# A nanobody against the UPF0125 protein H0V78_13370

The surface this nanobody covers is centred on an exposed β-strand, with parts of neighbouring strands, helical segments and a loop around it. It belongs to the UPF0125 protein H0V78_13370 from a Burkholderiales bacterium. All structures and binding outcomes here are computed predictions; none comes from an experiment.

Target sequence: MRRPNEALITVEIVYATVDAQTLIAMQVEARTTAAQAIAQCGILRQHPEIAKADIGIFGRPVRSDTVLRDHDRIEIYRPLINDPKHQRQSRARSSLKR

Starting nanobody: QVQLVESGGGSVQAGGSLRLSCAASGSISSFSVLAWFRQAPGKGREGVAVIFGRTYYADAVKGRFTISQDNAKNTLYLQMNSLKPEDTAMYYCAAAANVRQIIYERLEEKMEYWGQGTQVTVSS

Co-folded model of the target and the binder:
Amino acid sequence: MRRPNEALITVEIVYATVDAQTLIAMQVEARTTAAQAIAQCGILRQHPEIAKADIGIFGRPVRSDTVLRDHDRIEIYRPLINDPKHQRQSRARSSLKR
Amino acid sequence: QVQLVESGGGSVQAGGSLRLSCAASGSISSFSVLAWFRQAPGKGREGVAVIFGRTYYADAVKGRFTISQDNAKNTLYLQMNSLKPEDTAMYYCAAAANVRQIIYERLEEKMEYWGQGTQVTVSS
């Protein structure tokens, strides 16, 4: 039998747009995947374009079904658009951080 | 129902240290988020440090300030070292229960309980 508080981990989700950065911290159950955390945090409602976006953890691309570890930061990459010169851009990250 | 009361503010020369305390009337361990905010004259209130599973700090205070809690004393602390004149502000403690998610840029929107504040003044 799984106890709820024994199974919780803290993870972060970051998504940078041209004008702003969205940085979310959340508590999720152990064995939560990256896709599940993204769905639970509500960011898809505000940014539906990221539904099929590539994601990374600490700078490494990962699959959306990757099981998260405590302290993981999910990095959502801006989707490429039909612009052959387009490169991903990110704003400098700043916020309350350890 | 929950009351938060800050103490430990005062005047100090640049380079000095202060420790702020925030006494809670209820069990501090029941809150899922505990934070310090500050408001300088003529500016909006901003998050300084937060405990939400882990500790997080504003870039301006990282490495100089330390947030901590003592559950036995129902007290939240902010240790402030290497103080600068730009740290001059009214400092507030804040807390909320049953928060499972925060957005750092909008942390203030999640807070349920606020102290009345304690003034910190840093002279050059």
């Amino acid at each position: 039998m799984r106890r709820p508080n024994e199974a919780l981990i803290t993870v972060e989700i970051v998504y940078a747009t041209v004008d702003a950065q969205t940085l979310i911290a959340m508590q999720v159950e152990a064995r939560t995947t990256a896709a599940q955390a993204i769905a639970q945090c509500g960011i898809l409602r505000q940014h539906p374009e990221i539904a099929k976006a590539d994601i990374g953890i600490f700078g490494r691309p990962v699959r959306s079904d990757t099981v998260l570890r405590d302290h993981d930061r999910i990095e959502i990459y801006r989707p490429l658009i039909n612009d052959p010169k387009h490169q991903r851009q990110s704003r400098a990250r700043s916020s309350l951080k350890r | 129902q929950v009351q938060l009361v800050e103490s430990g503010g005062g005047s100090v020369q640049a380079g000095g240290s202060l420790r702020l305390s925030c006494a809670a009337s209820g069990s501090i361990s029941s809150f899922s988020v505990l934070a310090w905010f500050r408001q300088a004259p003529g500016k909006g209130r901003e998050g300084v440090a937060v405990i939400f599973g882990r500790t997080y700090y504003a870039d301006a205070v990282k490495g100089r300030f330390t947030i901590s809690q003592d559950n036995a004393k129902n007290t939240l602390y902010l240790q402030m070292n290497s103080l600068k004149p730009e740290d001059t502000a009214m400092y507030y403690c804040a807390a909320a229960a049953n928060v499972r998610q925060i957005i750092y840029e909008r942390l203030e929107e999640k807070m349920e309980y606020w102290g009345q504040g304690t003034q910190v003044t840093v002279s050059s």

Numbering is sequential along each chain, with no antibody scheme. At the start, the binder's CDR3 loop pairs backbone to backbone with target L23, A25 and Q27, while CDR2 meets that strand and reaches target E12, H71 and the C-terminal tail. Each candidate carries substitutions in the binder and is compared with the baseline, the best design so far.

## CDR2 and the target's tail

Does Y57W reduce binding to the target?

Result: No, predicted binding holds, and the baseline stays. Binder Y57 makes a backbone hydrogen bond with target K97, whereas tryptophan finds no lasting contact. This link to the tail appears dispensable.

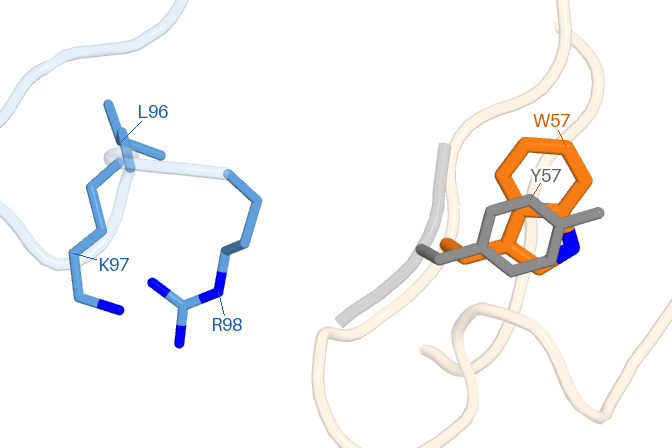
Y57W near target L96, K97 and R98, with the old side chain gray, the new one orange and target residues blue. In every panel, a dashed line is a polar contact in that particular model; the discussion ignores those that don't recur across predictions.

If the baseline acquires T55E/D59H, which way does binding move?

Result: Probably nowhere; the prediction is about level, and neither substitution is kept. Binder T55 only grazes target R98, as D59 does S94 and S95. The binder shifts and neither replacement holds a contact, again suggesting that the tail contributes little.

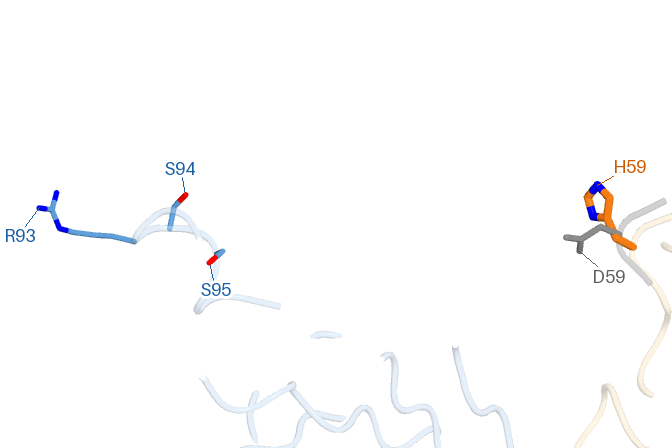
D59H near target R93, S94 and S95.

## The CDR2 turn

Is the G53D candidate a better binder than the baseline?

Result: No, it is predicted to be far poorer. Binder G53 lies just within reach of target T10 and Q27, and with aspartate there the nanobody cannot be placed reliably. A short, negatively charged side chain may be hard to accommodate so close to this surface.

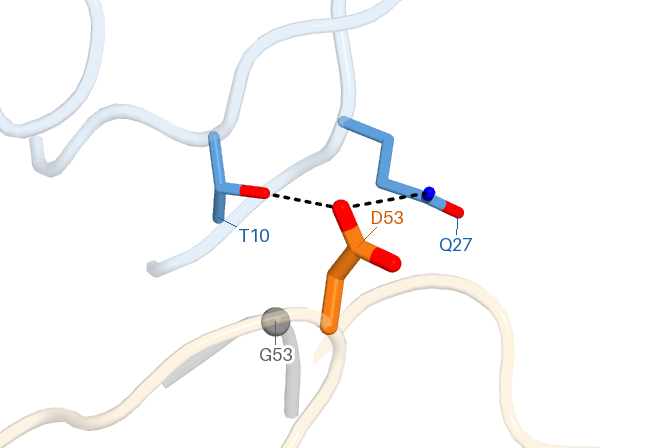
G53D beside target T10 and Q27.

Does G53K reduce binding to the target?

Result: No, it increases predicted binding, and this candidate becomes the baseline. Lysine rests against target T10 and Q27, which glycine hardly reaches. In CDR3, binder E105 also gains packing against target T22 and a hydrogen bond to the L23 backbone. There is evidently room at position 53, so aspartate's problem is more likely its charge or short reach.

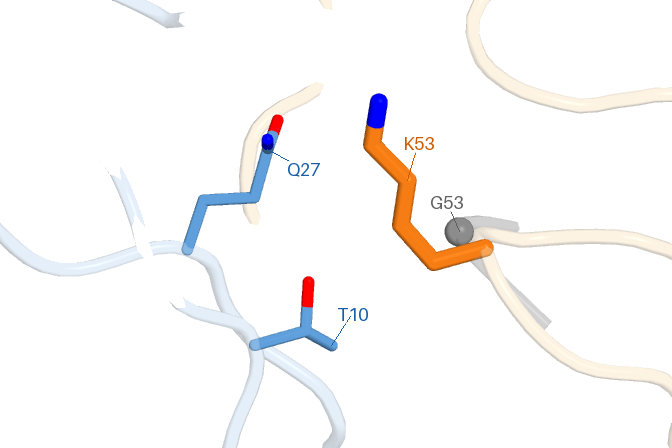
G53K beside target T10 and Q27.

## CDR3 along the target's strand

Suppose the baseline takes on L107Q/E109P: where does binding go?

Result: Sharply downward, in the prediction. Neither CDR3 position holds the target before or after, so direct contacts do not explain the loss. The binder shifts, perhaps because removing a hydrophobic side chain or adding a rigid proline reshapes the loop.

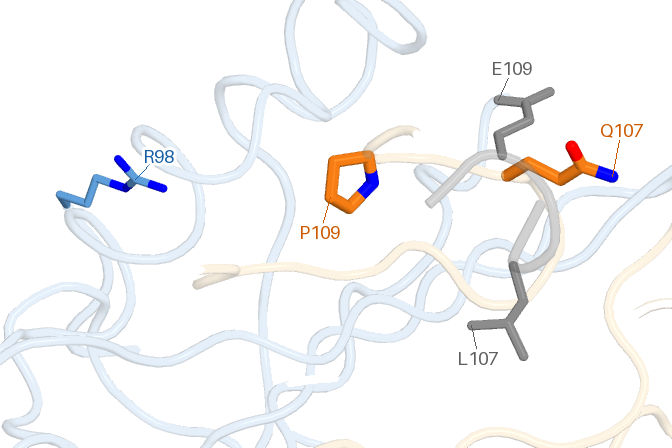
L107Q/E109P with target R98.

Does the E105W candidate bind better than the baseline?

Result: No, its predicted binding is far poorer. Tryptophan still lies against target T22 but loses glutamate's hydrogen bond to the L23 backbone. Binder Y104 also loses its packing with target L23 and A25, although binder Y56 gains contact with A25. The bulky ring seems to cost a polar contact and unsettle its neighbour.

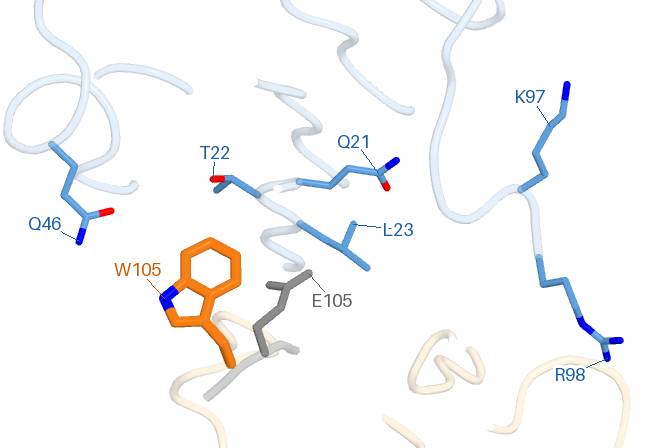
E105W with target Q21, T22, L23, Q46, K97 and R98.

Does R100S/E108K weaken binding?

Result: Yes, predicted binding falls. Serine preserves binder R100's backbone hydrogen bond with target Q27, and position 108 has no regular partner in either form, yet the binder shifts. These contacts do not reveal which substitution is responsible.

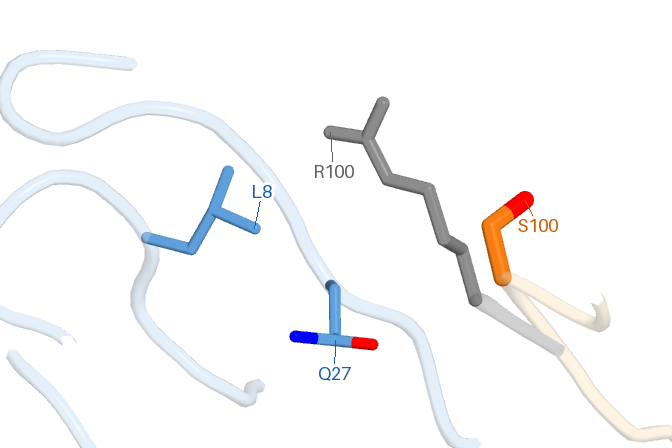
R100S near target L8 and Q27.

Which direction would binding take with R100K/R106N?

Result: Downward, the prediction says. Lysine retains the positive charge and the backbone bond to target Q27, binder position 106 has no settled contact either way, and binder Y56 gains packing with target A25. Nothing in these contacts accounts for the decline.

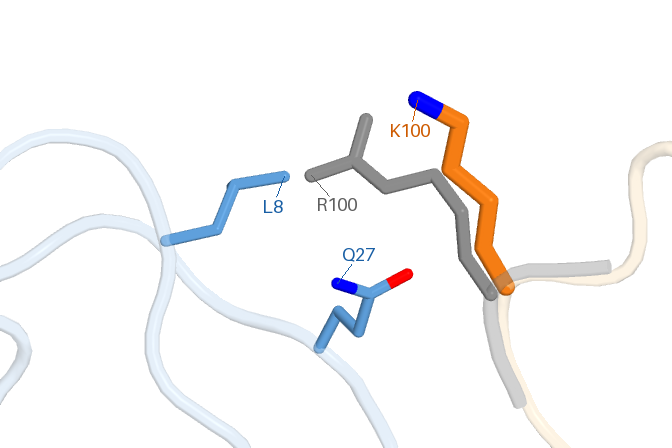
R100K near target L8 and Q27.

Is I102E/Y104W an improvement on the baseline?

Result: No, it is predicted to bind far more poorly, with no dependable bound arrangement. Binder I102 pairs with the backbone of target A25 and packs against it; Y104 pairs with target L23 and covers L23 and A25. A charge on this nonpolar patch is probably costly, and the larger ring may crowd it, but the effects cannot be separated.

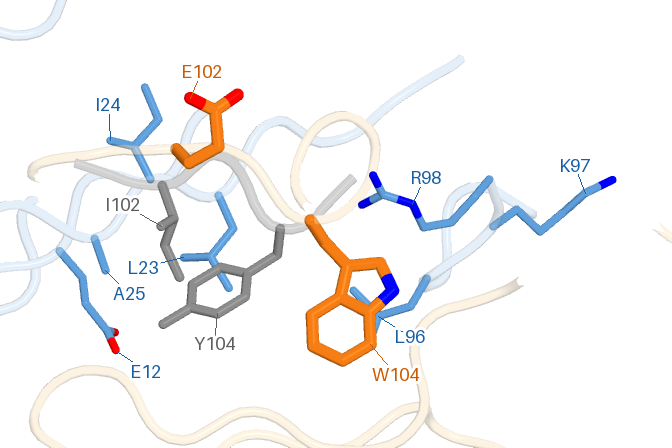
I102E/Y104W laid onto the baseline's pose, with target E12, L23, I24, A25 and tail residues L96 to R98.

Does V99Y reduce binding?

Result: Yes, modelled binding drops. Binder V99 brushes target Q27, while tyrosine finds no stable partner. The nanobody repositions, and its E105 gains contact with target Q21. The extra bulk may disturb the loop where it approaches the strand.

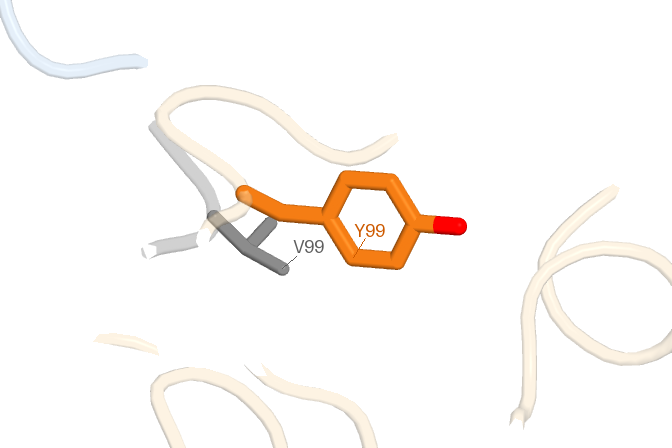
V99Y, with no target residue close enough to be drawn.

## CDR2 side chains and the far end of CDR3

If R54N/L107R enters the baseline, how does binding respond?

Result: It is expected to fall steeply. Asparagine keeps binder R54's hydrogen bond and packing with target H71, and position 107 still has no firm contact, so these contacts leave the loss unexplained. Both candidates that replace L107 shift the binder, hinting that this leucine supports the loop, though neither isolates it.

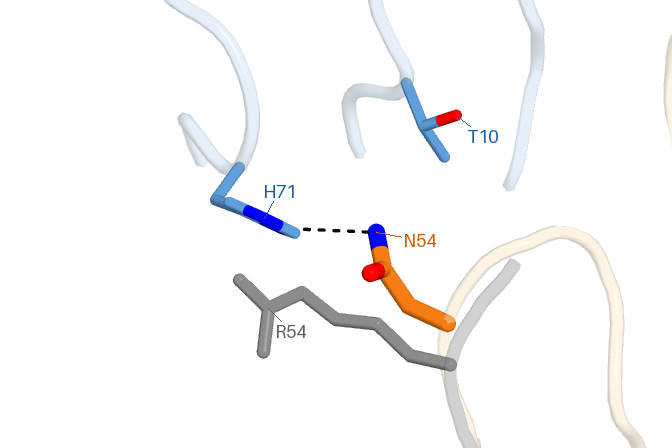
R54N beside target T10 and H71.

Is the F52L/E108Y version the better binder?

Result: No, it is far poorer in the prediction. Binder F52 lies across target A25 and M26, whereas leucine meets A25 and Q27. Binder E105 loses its packing with target T22, binder Y56 gains target A25, and position 108 remains unengaged. A flat aromatic ring may fit the strand better than a branched chain, although E108Y could contribute.

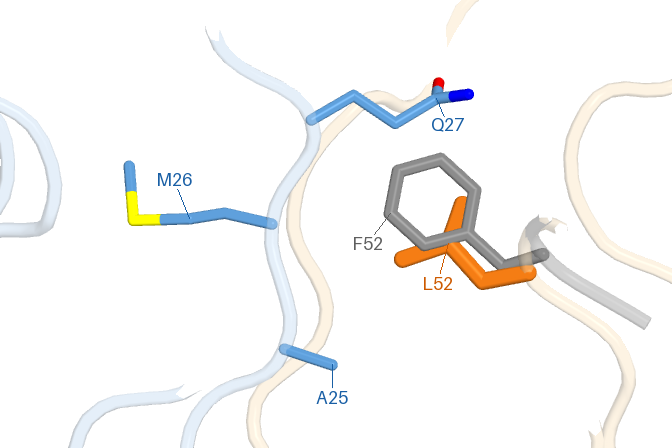
F52L against target A25, M26 and Q27.

Does Y56K/E108Y weaken binding?

Result: Yes, predicted binding falls greatly, and no reliable placement emerges. Binder Y56 both packs against target E12 and hydrogen-bonds to it, while E108 has no steady partner. Lysine could complement E12's charge but may be a poor replacement for the ring's broad surface. E108Y again clouds the attribution.

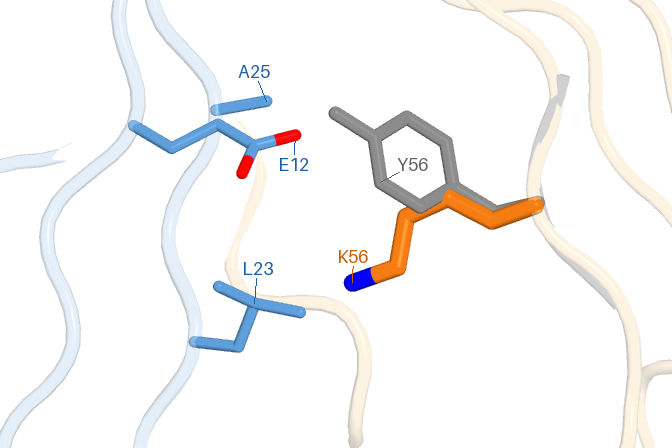
Y56K laid onto the baseline's pose, with target E12, L23 and A25.

Where would F52H/R106L take binding?

Result: Far downward, by prediction, leaving the nanobody without a convincing position on the target. Histidine is smaller and more polar than binder F52 and may suit the nonpolar target A25 and M26 less well. Binder R106 has no lasting contact in this baseline, but replacing it could affect the loop.

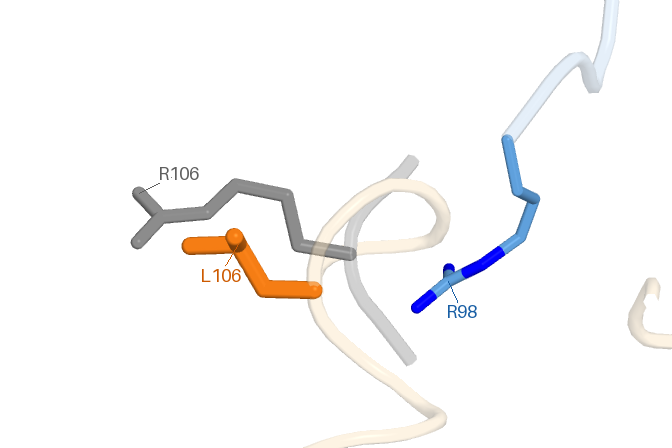
R106L laid onto the baseline's pose, with target R98.

## The CDR3 strand and its CDR2 flank

Does R100T/E105D make a better binder than the baseline?

Result: No, a poorer one is predicted. Threonine maintains the backbone bond to target Q27. Aspartate, one carbon shorter than glutamate, only skims target Q21 and T22 and loses the hydrogen bond to the L23 backbone. Target A25 loses contact with binder Y104 and gains it with binder Y56. Insufficient reach at 105 is a plausible cause, though R100T may share the blame.

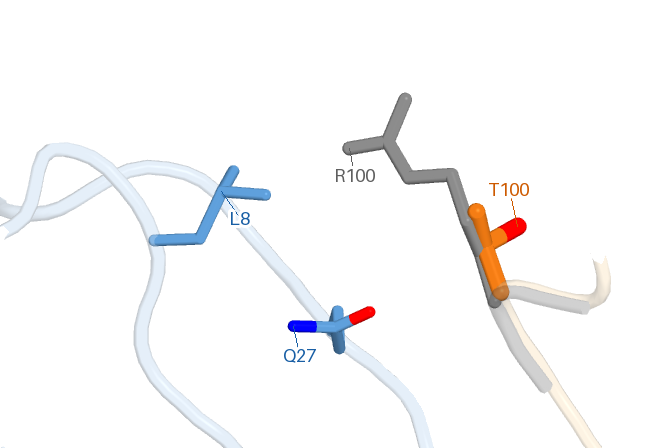
R100T near target L8 and Q27.

Does Y57D/E105Q reduce binding?

Result: No, predicted binding rises, and both substitutions join G53K in the baseline. As the binder shifts, glutamine keeps glutamate's packing with target T22 and its bond to the L23 backbone, and adds packing with Q21. Binder position 57 gives up only a faint contact with target L96. A neutral amide of glutamate's length may suit this spot, but neither substitution is tested alone.

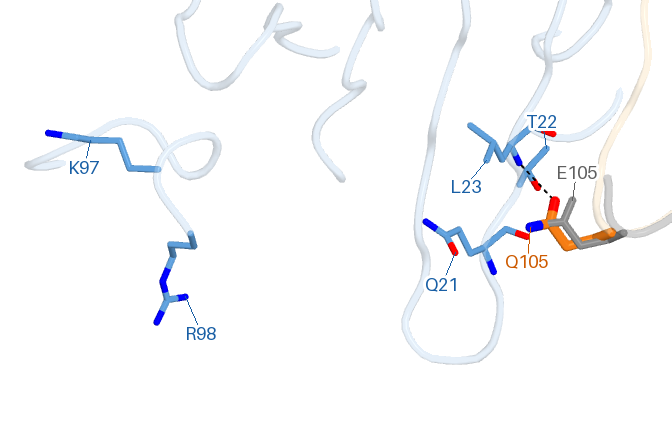
E105Q with target Q21, T22, L23, K97 and R98.

If the baseline acquires R54F/R106P, which way does binding move?

Result: Steeply downward in the prediction, with no trustworthy bound arrangement. Binder R54 leans on target H71 and hydrogen-bonds to it, while R106 lightly touches target Q46. Phenylalanine's side chain lacks arginine's hydrogen-bond donors, and proline constrains the backbone just past the paired strand. Either could be responsible.

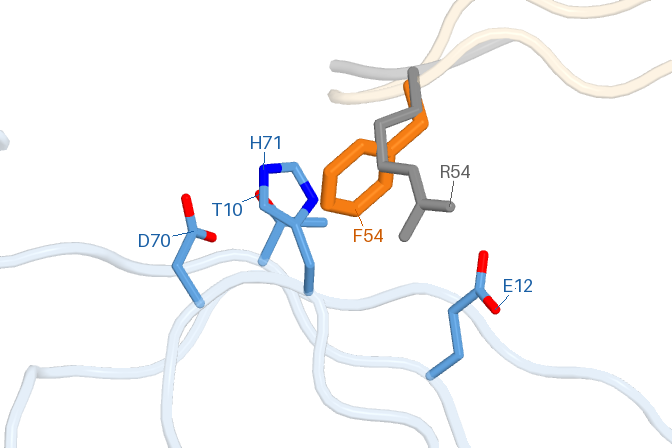
R54F laid onto the baseline's pose, with target T10, E12, D70 and H71.

Is the I103T/Y104F candidate a better binder than the baseline?

Result: Yes, it is predicted to be better, and both substitutions are kept. Threonine sits against target I24 as isoleucine does. Phenylalanine retains tyrosine's backbone bond and packing with target L23 but gives up A25, which binder Y56 now covers. The hydroxyl at 104 appears unnecessary, though the contacts do not show which substitution brings the gain.

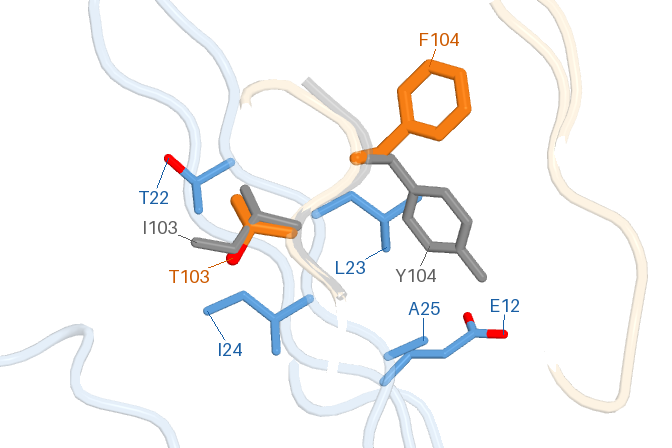
I103T/Y104F with target E12, T22, L23, I24 and A25.

## The whole interface

The best design overall carries G53K/Y57D/I103T/Y104F/E105Q. It is predicted to bind far better than the starting nanobody, and its interface is modelled with confidence.

Final nanobody: QVQLVESGGGSVQAGGSLRLSCAASGSISSFSVLAWFRQAPGKGREGVAVIFKRTYDADAVKGRFTISQDNAKNTLYLQMNSLKPEDTAMYYCAAAANVRQITFQRLEEKMEYWGQGTQVTVSS

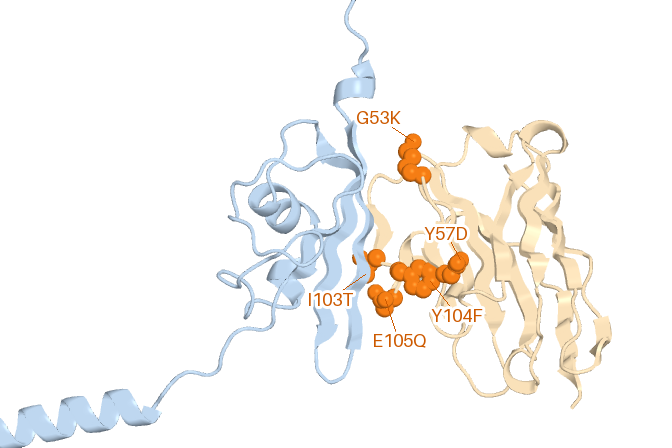
The final complex, with the target pale blue, the binder pale orange and side chains that differ from the start as orange spheres.

The predictions favor a CDR3 that pairs with the target's strand, joining the backbones of binder R100, I102 and F104 to target Q27, A25 and L23. Nonpolar side chains at 102 and 104 cover A25 and L23, and threonine suffices at 103. Binder Q101, never varied, lies against target I24, M26 and C41, while binder R106 ends up hydrogen-bonded to target Q46. Position 105 seems to need a polar side chain long enough to reach the target's L23 backbone, such as glutamine.

In CDR2, the predictions favor lysine at 53 against target T10 and Q27, the only gain traced to a single substitution. They also support keeping binder F52 on target A25 and M26, R54 on target H71, and Y56 on target E12. Contacts with the target's tail appear to matter little.

The clearest things to avoid in the binder are aspartate at 53, tyrosine at 99 and tryptophan at 105. Paired substitutions argue, less directly, against a negative charge at 102, a shorter side chain at 105, proline late in CDR3, and replacing R100, L107 or E108, even where the contacts at those positions look unchanged.